# Refining a helical minibinder against a metal-binding protein

The target is a metal-binding protein from the Haloferacales, or possibly one domain of it. Its binding site is largely helical, with nonpolar side chains bordered by polar and charged ones.

Target sequence: MNKNELVHLHALLVRVAEEYVEWDVAARGDFSAYHALGTTPMSLRRSRADHETATLVLARTLAGLSDAPRTEQTLEDATAR

The binder is a 69-residue minibinder with two helices.

Starting sequence: SRKEQILSNNISALAETIEINRGVKEEVETEDDGEELASAKRIHEALSDLIAAMKKVIAKQKEAIAAMQ

The two are predicted to dock like this:
Amino acid sequence: MNKNELVHLHALLVRVAEEYVEWDVAARGDFSAYHALGTTPMSLRRSRADHETATLVLARTLAGLSDAPRTEQTLEDATAR
Amino acid sequence: SRKEQILSNNISALAETIEINRGVKEEVETEDDGEELASAKRIHEALSDLIAAMKKVIAKQKEAIAAMQ
């Protein structure tokens, strides 16, 4: 995957992250590891490797949030049961 | 709903990216370029895991909406 393709993927994952925060699936603090890298899709002077690292960190963060312990959230709503 | 459509569109875009990355991985395997192959494998695994997770989120949102109706 060349740098241009990777930047497109990086941007797509940022959009997914923004949707997760908007929908309360995630909080902005959940992306602290990604933000610490300092690489955004608009950082076109950053290397392909920097964009790959940011993309991988973001993808793994999003996957973990989607697989978060649903039982704990369900237990928090348990009074409705 | 609009949220489900947006996420479904994002899954489709990710699936297209996986197909592009698979083609690169197959070509690189015929050359002595282990770093580009390793990169393609890392991307493939991360995206595959994410797509599976996103589909679970969509299914739960659909179930939650149905239960509220």
């Amino acid at each position: 995957m060349n740098k241009n393709e990777l930047v497109h993927l990086h941007a797509l994952l940022v959009r997914v992250a923004e949707e997760y925060v908007e929908w309360d699936v995630a909080a902005r603090g959940d992306f602290s590891a990604y933000h610490a890298l300092g690489t955004t899709p608009m950082s076109l002077r950053r290397s392909r490797a920097d964009h790959e690292t940011a993309t991988l960190v973001l993808a793994r963060t999003l996957a973990g949030l989607s697989d978060a312990p649903r039982t704990e959230q369900t237990l928090e709503d348990a009074t409705a049961r | 709903s609009r949220k489900e459509q947006i996420l479904s569109n994002n899954i489709s875009a990710l699936a297209e990216t996986i197909e592009i990355n698979r083609g690169v991985k197959e070509e690189v395997e015929t050359e002595d370029d282990g770093e580009e192959l390793a990169s393609a494998k890392r991307i493939h695994e991360a995206l595959s895991d994410l797509i599976a997770a996103m589909k679970k989120v969509i299914a739960k949102q659909k179930e939650a909406i149905a239960a509220m109706q």

All structures and binding outcomes here are computed rather than measured. Each step mutates the parent sequence, meaning the best design so far. Target residues are always marked as such, and all others belong to the binder.

## Step 1: L14→D/R42→N/L47→R

The variant L14→D/R42→N/L47→R gives a large loss in predicted affinity, and no reliable complex emerges. In the parent, L14 and L47 lie against target L12 and L9, while R42 forms a salt bridge with target E52. Placing charges among leucines while removing that bridge probably undermines the interface.

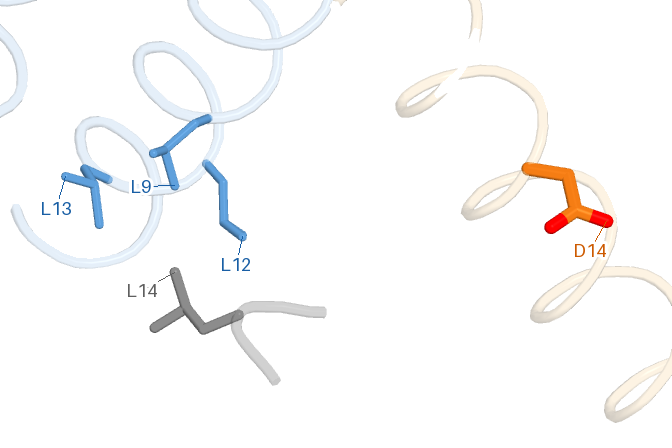
L14→D overlaid on the parent's pose, with the old side chain gray, the new one orange and target L9, L12 and L13 blue. Only one of the repeated predictions is pictured each time, with dashes for its possible hydrogen bonds; the text goes by what most predictions agree on, which may be fewer bonds.

## Step 2: V57→Y/K60→R

In silico, V57→Y/K60→R should greatly raise affinity for the target. V57 meets only target S66, whereas the larger tyrosine also reaches target P69 and L75. R60 hydrogen-bonds to the backbone of target S66, where lysine had no lasting partner. These additions apparently outweigh losses elsewhere, including the K56 salt bridge to target D67. The variant becomes the parent sequence.

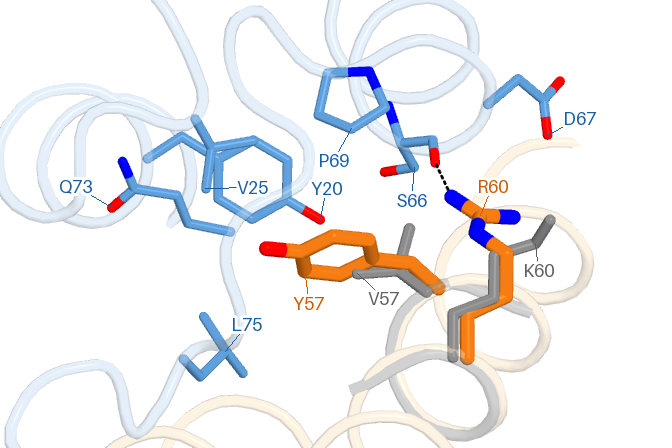
V57→Y/K60→R near target S66, P69 and L75, with the old binder overlaid on the new pose.

## Step 3: S1→A/E4→M/T17→M

For S1→A/E4→M/T17→M, the computed binding outlook is likely negative. M17 adds target M1 to the existing contact with target L9. However, A1 lacks the serine's hydrogen bond to target E76, and M4 finds no steady partner, which may cancel any benefit. The parent is kept.

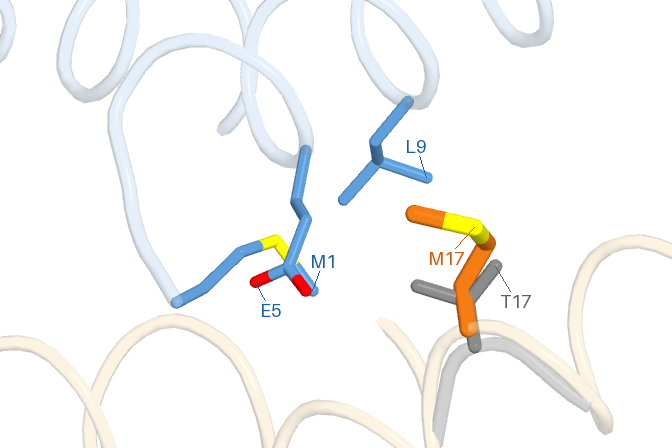
T17→M beside target M1, E5 and L9.

## Step 4: T17→I/D49→N/Y57→V

With T17→I/D49→N/Y57→V, the modelled binder appears to bind less tightly. Positions 17 and 49 keep their contacts, but V57 gives up target P69 and L75, retaining only target S66. Its shorter reach is the likeliest cause, and Y57 stays.

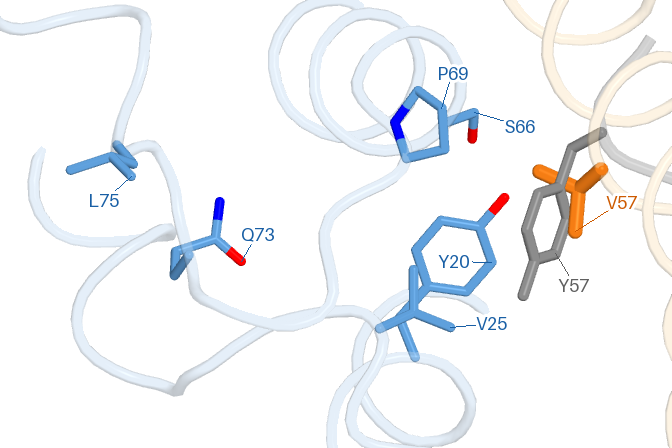
Y57→V near target S66, P69 and L75.

## Step 5: T17→D/V24→A/I43→F

The variant T17→D/V24→A/I43→F shows a steep fall in predicted affinity and cannot be placed with confidence. Aspartate brings a charge to where T17 meets target L9, and phenylalanine may crowd the space I43 occupies against target M1. V24 only grazes that methionine.

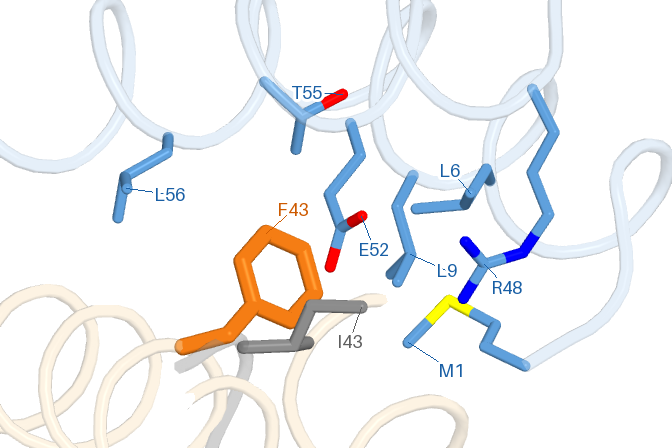
I43→F among target M1, L6, L9 and E52.

## Step 6: K3→R/N10→V/D49→N

In silico, K3→R/N10→V/D49→N should raise affinity. R3 stays against target W23 but releases target L75, and N49, like the aspartate, just brushes target A63. V10 forfeits a hydrogen bond to target E19 while remaining against target V16. Matching that nonpolar neighbour may help, although the contacts do not clearly explain the gain. All three mutations enter the parent sequence.

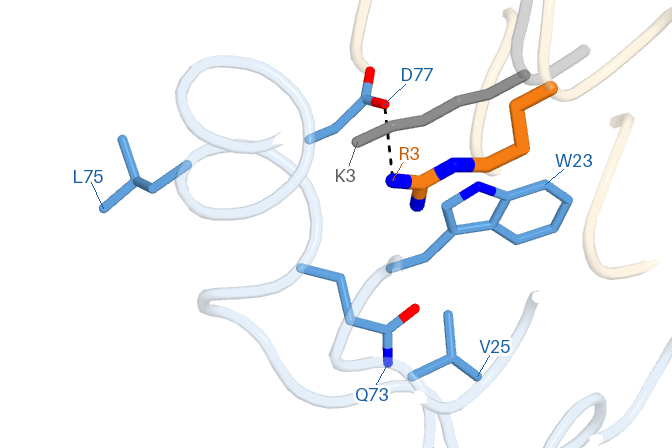
K3→R near target W23, V25 and L75.

## Step 7: L50→A/A52→G

The predicted binding outlook for L50→A/A52→G is strongly negative. L50 spans target A59, L62 and A63, whereas alanine reaches only target A59, and the binder shifts. Position 52 has no lasting contact, but glycine may loosen its helix. The two effects cannot be separated here.

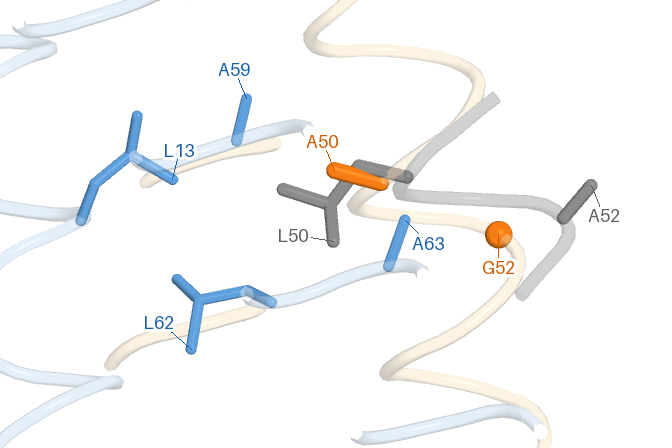
L50→A/A52→G with target L13, A59, L62 and A63.

## Step 8: K41→Q/L50→A/Y57→I

With K41→Q/L50→A/Y57→I, the binder is predicted to bind far less tightly. A50 again keeps only target A59, I57 exchanges target P69 for target Y20, and position 41 remains without a partner. The binder moves, with I6 leaving target W23 and R3 pairing with target E19. These mixed changes point to no single cause.

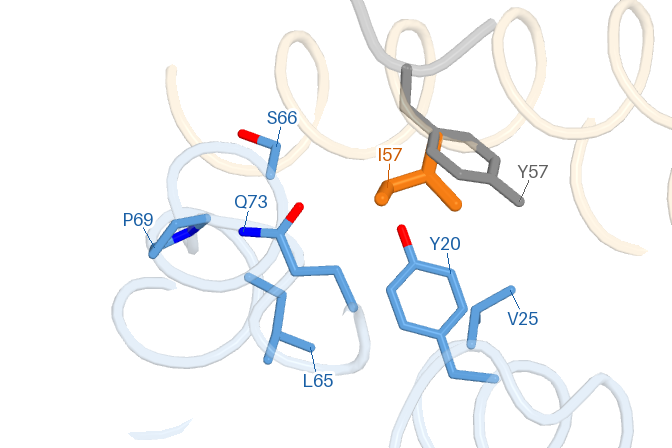
Y57→I among target Y20, V25, S66 and P69.

## Step 9: I20→N/L50→W

The variant I20→N/L50→W brings a large predicted affinity loss, with no dependable binding arrangement. Tryptophan is probably too bulky for the space L50 fills against target A59, L62 and A63. I20 only skims target E5, though asparagine there could weaken the first helix.

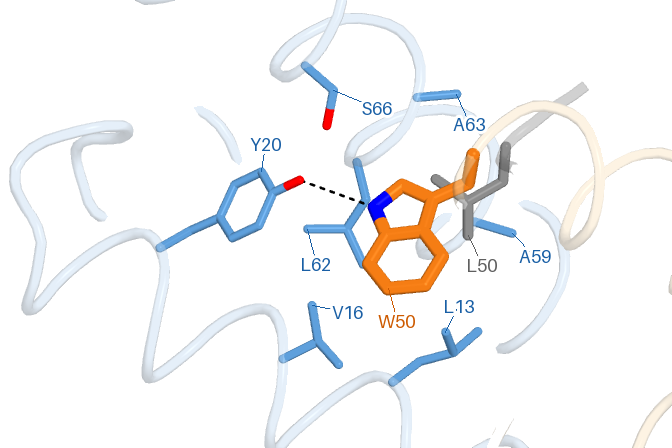
L50→W facing target L13, A59, L62 and A63.

## Step 10: E36→D/L50→A/Y57→I

In silico, E36→D/L50→A/Y57→I should raise affinity. A50 retains only target A59, while I57 leaves target P69 to sit against target Y20, V25 and S66. The binder shifts, letting R2 form a salt bridge with target E22 and I6 meet target E19 and E22.

This variant differs from that of step 8 only at positions 36 and 41, neither of which steadily touches the target. The new seating may be the advantage, but direct contacts do not explain the opposite outcomes. The variant becomes the parent sequence.

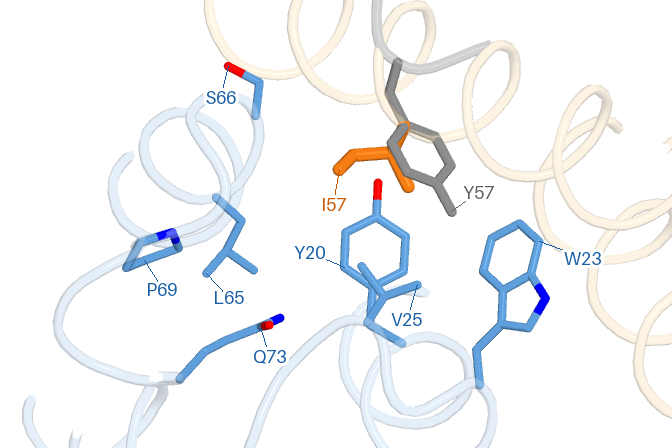
Y57→I beside target Y20, W23, V25 and S66.

## Step 11: T17→I/A53→S/R60→P

For T17→I/A53→S/R60→P, the computed binding outlook is strongly negative, and no credible complex forms. Proline cannot supply the R60 hydrogen bond to the backbone of target S66 and probably distorts the helix. Serine adds polarity against target A63, and isoleucine adds bulk near target L12 and L13.

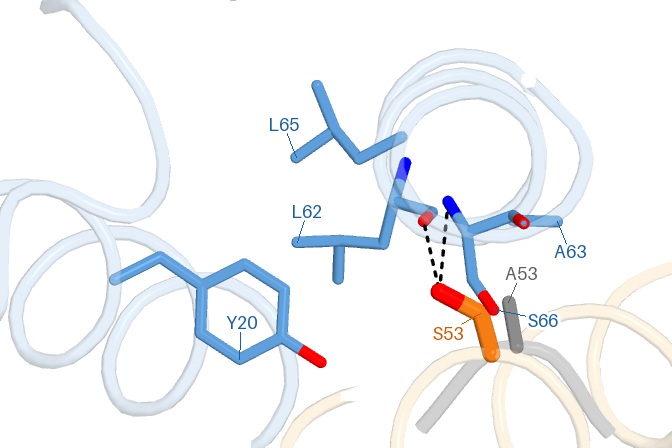
A53→S near target L62, A63 and S66.

## Step 12: L7→M/I43→V/N49→D

With L7→M/I43→V/N49→D, the modelled binder appears to bind far less tightly, and its placement becomes uncertain. In the parent, L7 rests on target W23, I43 rests on target E52, and N49 grazes target A63. Looser packing may contribute, but the contacts hardly explain so large a response to conservative mutations.

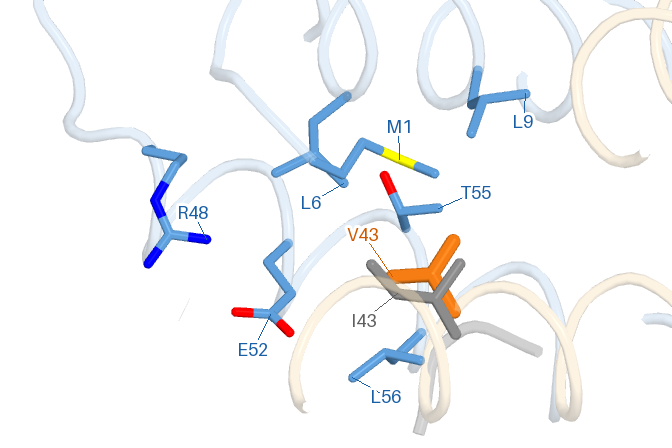
I43→V among target M1, L6, E52 and L56.

## Step 13: I43→N/K56→S

The variant I43→N/K56→S gives a large drop in predicted affinity. The packing of I43 against target E52 and of K56 against target S66 dwindles to glancing contact. Both replacements offer less hydrocarbon surface, which probably leaves the second helix less well supported.

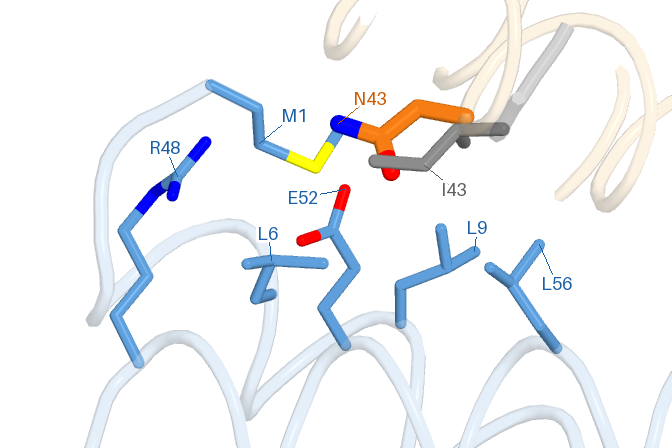
I43→N near target M1, R48 and E52.

## Step 14: V10→N/D32→S/A53→S

In silico, V10→N/D32→S/A53→S should sharply lower affinity. V10 lies against target E19, Y20 and W23, but N10 meets target V16 instead as the binder shifts. S53 gains hydrogen bonds to target S66 and the backbone of target L62 and A63, apparently too little to repay the lost packing. Loop position 32 has no steady partner either way.

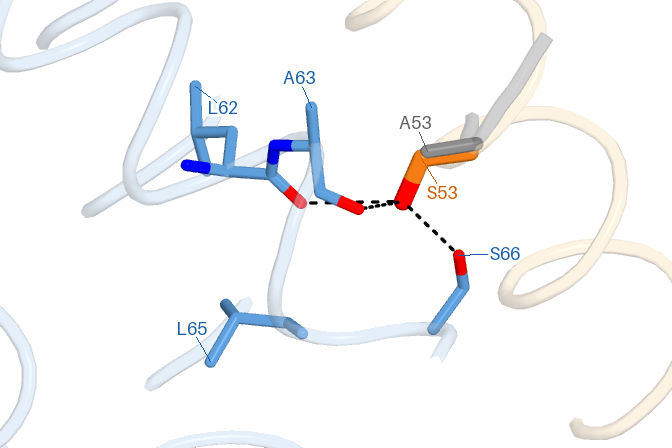
A53→S beside target L62, A63, L65 and S66.

## Step 15: I6→E/N9→M/E27→L

The predicted binding outlook for I6→E/N9→M/E27→L is likely neutral. E6 hydrogen-bonds to target W23 but approaches the like charges of target E19 and E22. M9 loses the hydrogen bond to target E19. L27 sheds both a bond to the backbone of target M1 and a repulsion from target E5. With a new R3 salt bridge to target E22, the changes plausibly balance, and the parent is kept.

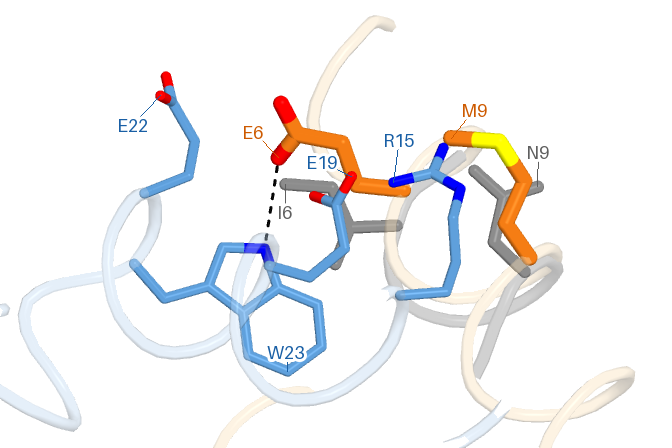
I6→E/N9→M facing target R15, E19, E22 and W23.

## Step 16: A50→L/Q61→M

With A50→L/Q61→M, the binder is expected to bind about as tightly. L50 extends beyond target A59 to target L13 and L62, while M61 keeps target W23 and trades target V25 for target Y20. L7 and V10 lose target W23, perhaps offsetting the added packing. Neither mutation is carried forward.

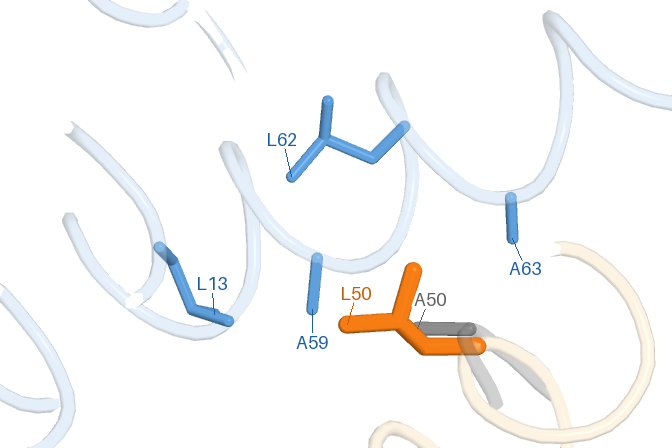
A50→L with target L13, A59, L62 and A63.

## Step 17: T17→S/A46→M/R60→H

The variant T17→S/A46→M/R60→H shows a large predicted affinity loss and yields no trustworthy complex. A46 lightly touches target L56 and A59, where methionine may not fit. Histidine may be too short to reach the backbone of target S66, and serine removes a methyl group near target L12 and L13.

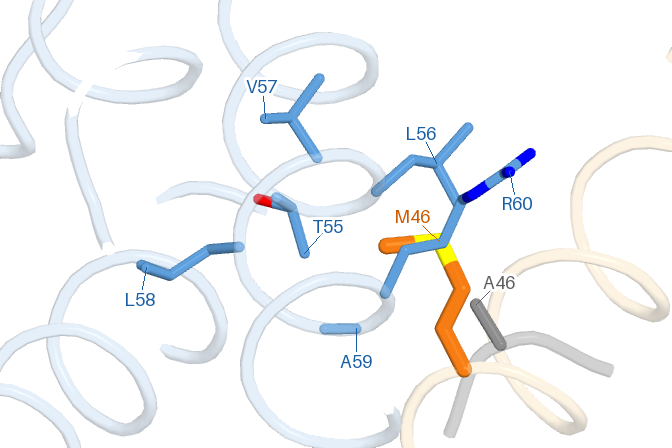
A46→M overlaid on the parent's pose, near target T55, L56 and A59.

## The final design and what the target wants

The best design is that of step 10, predicted to bind far better than the start through a confidently modelled interface. It carries K3→R/N10→V/E36→D/D49→N/L50→A/V57→I/K60→R.

Final sequence: SRREQILSNVISALAETIEINRGVKEEVETEDDGEDLASAKRIHEALSNAIAAMKKIIARQKEAIAAMQ

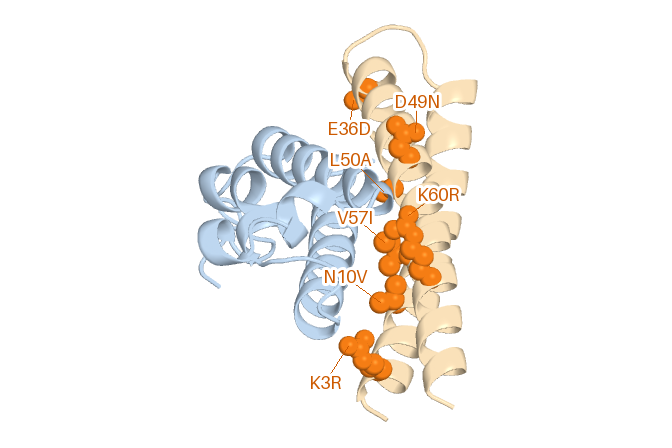
The final complex, with the target pale blue, the binder pale orange and side chains that differ from the start as orange spheres.

Because mutations come in groups, individual preferences are inferences. The predictions favor nonpolar packing around target Y20, W23 and V25, supplied by I6, L7, V10 and a residue larger than valine at position 57. They also favor isoleucine at 43, alanine at 53 and arginine at 60, which reaches the backbone of target S66. I20, L47 and M54 cover target L9 and V16, while R2 and R42 pair with target E22 and E52. Position 50 accepts leucine or, depending on the surrounding sequence, alanine.

The predictions disfavor new charges at positions 14, 17 and 47 beside the target's leucines, aromatic rings at 43 or 50, extra bulk at 46, and glycine or proline in the second helix. They give no reason to trade nonpolar packing for additional hydrogen bonds.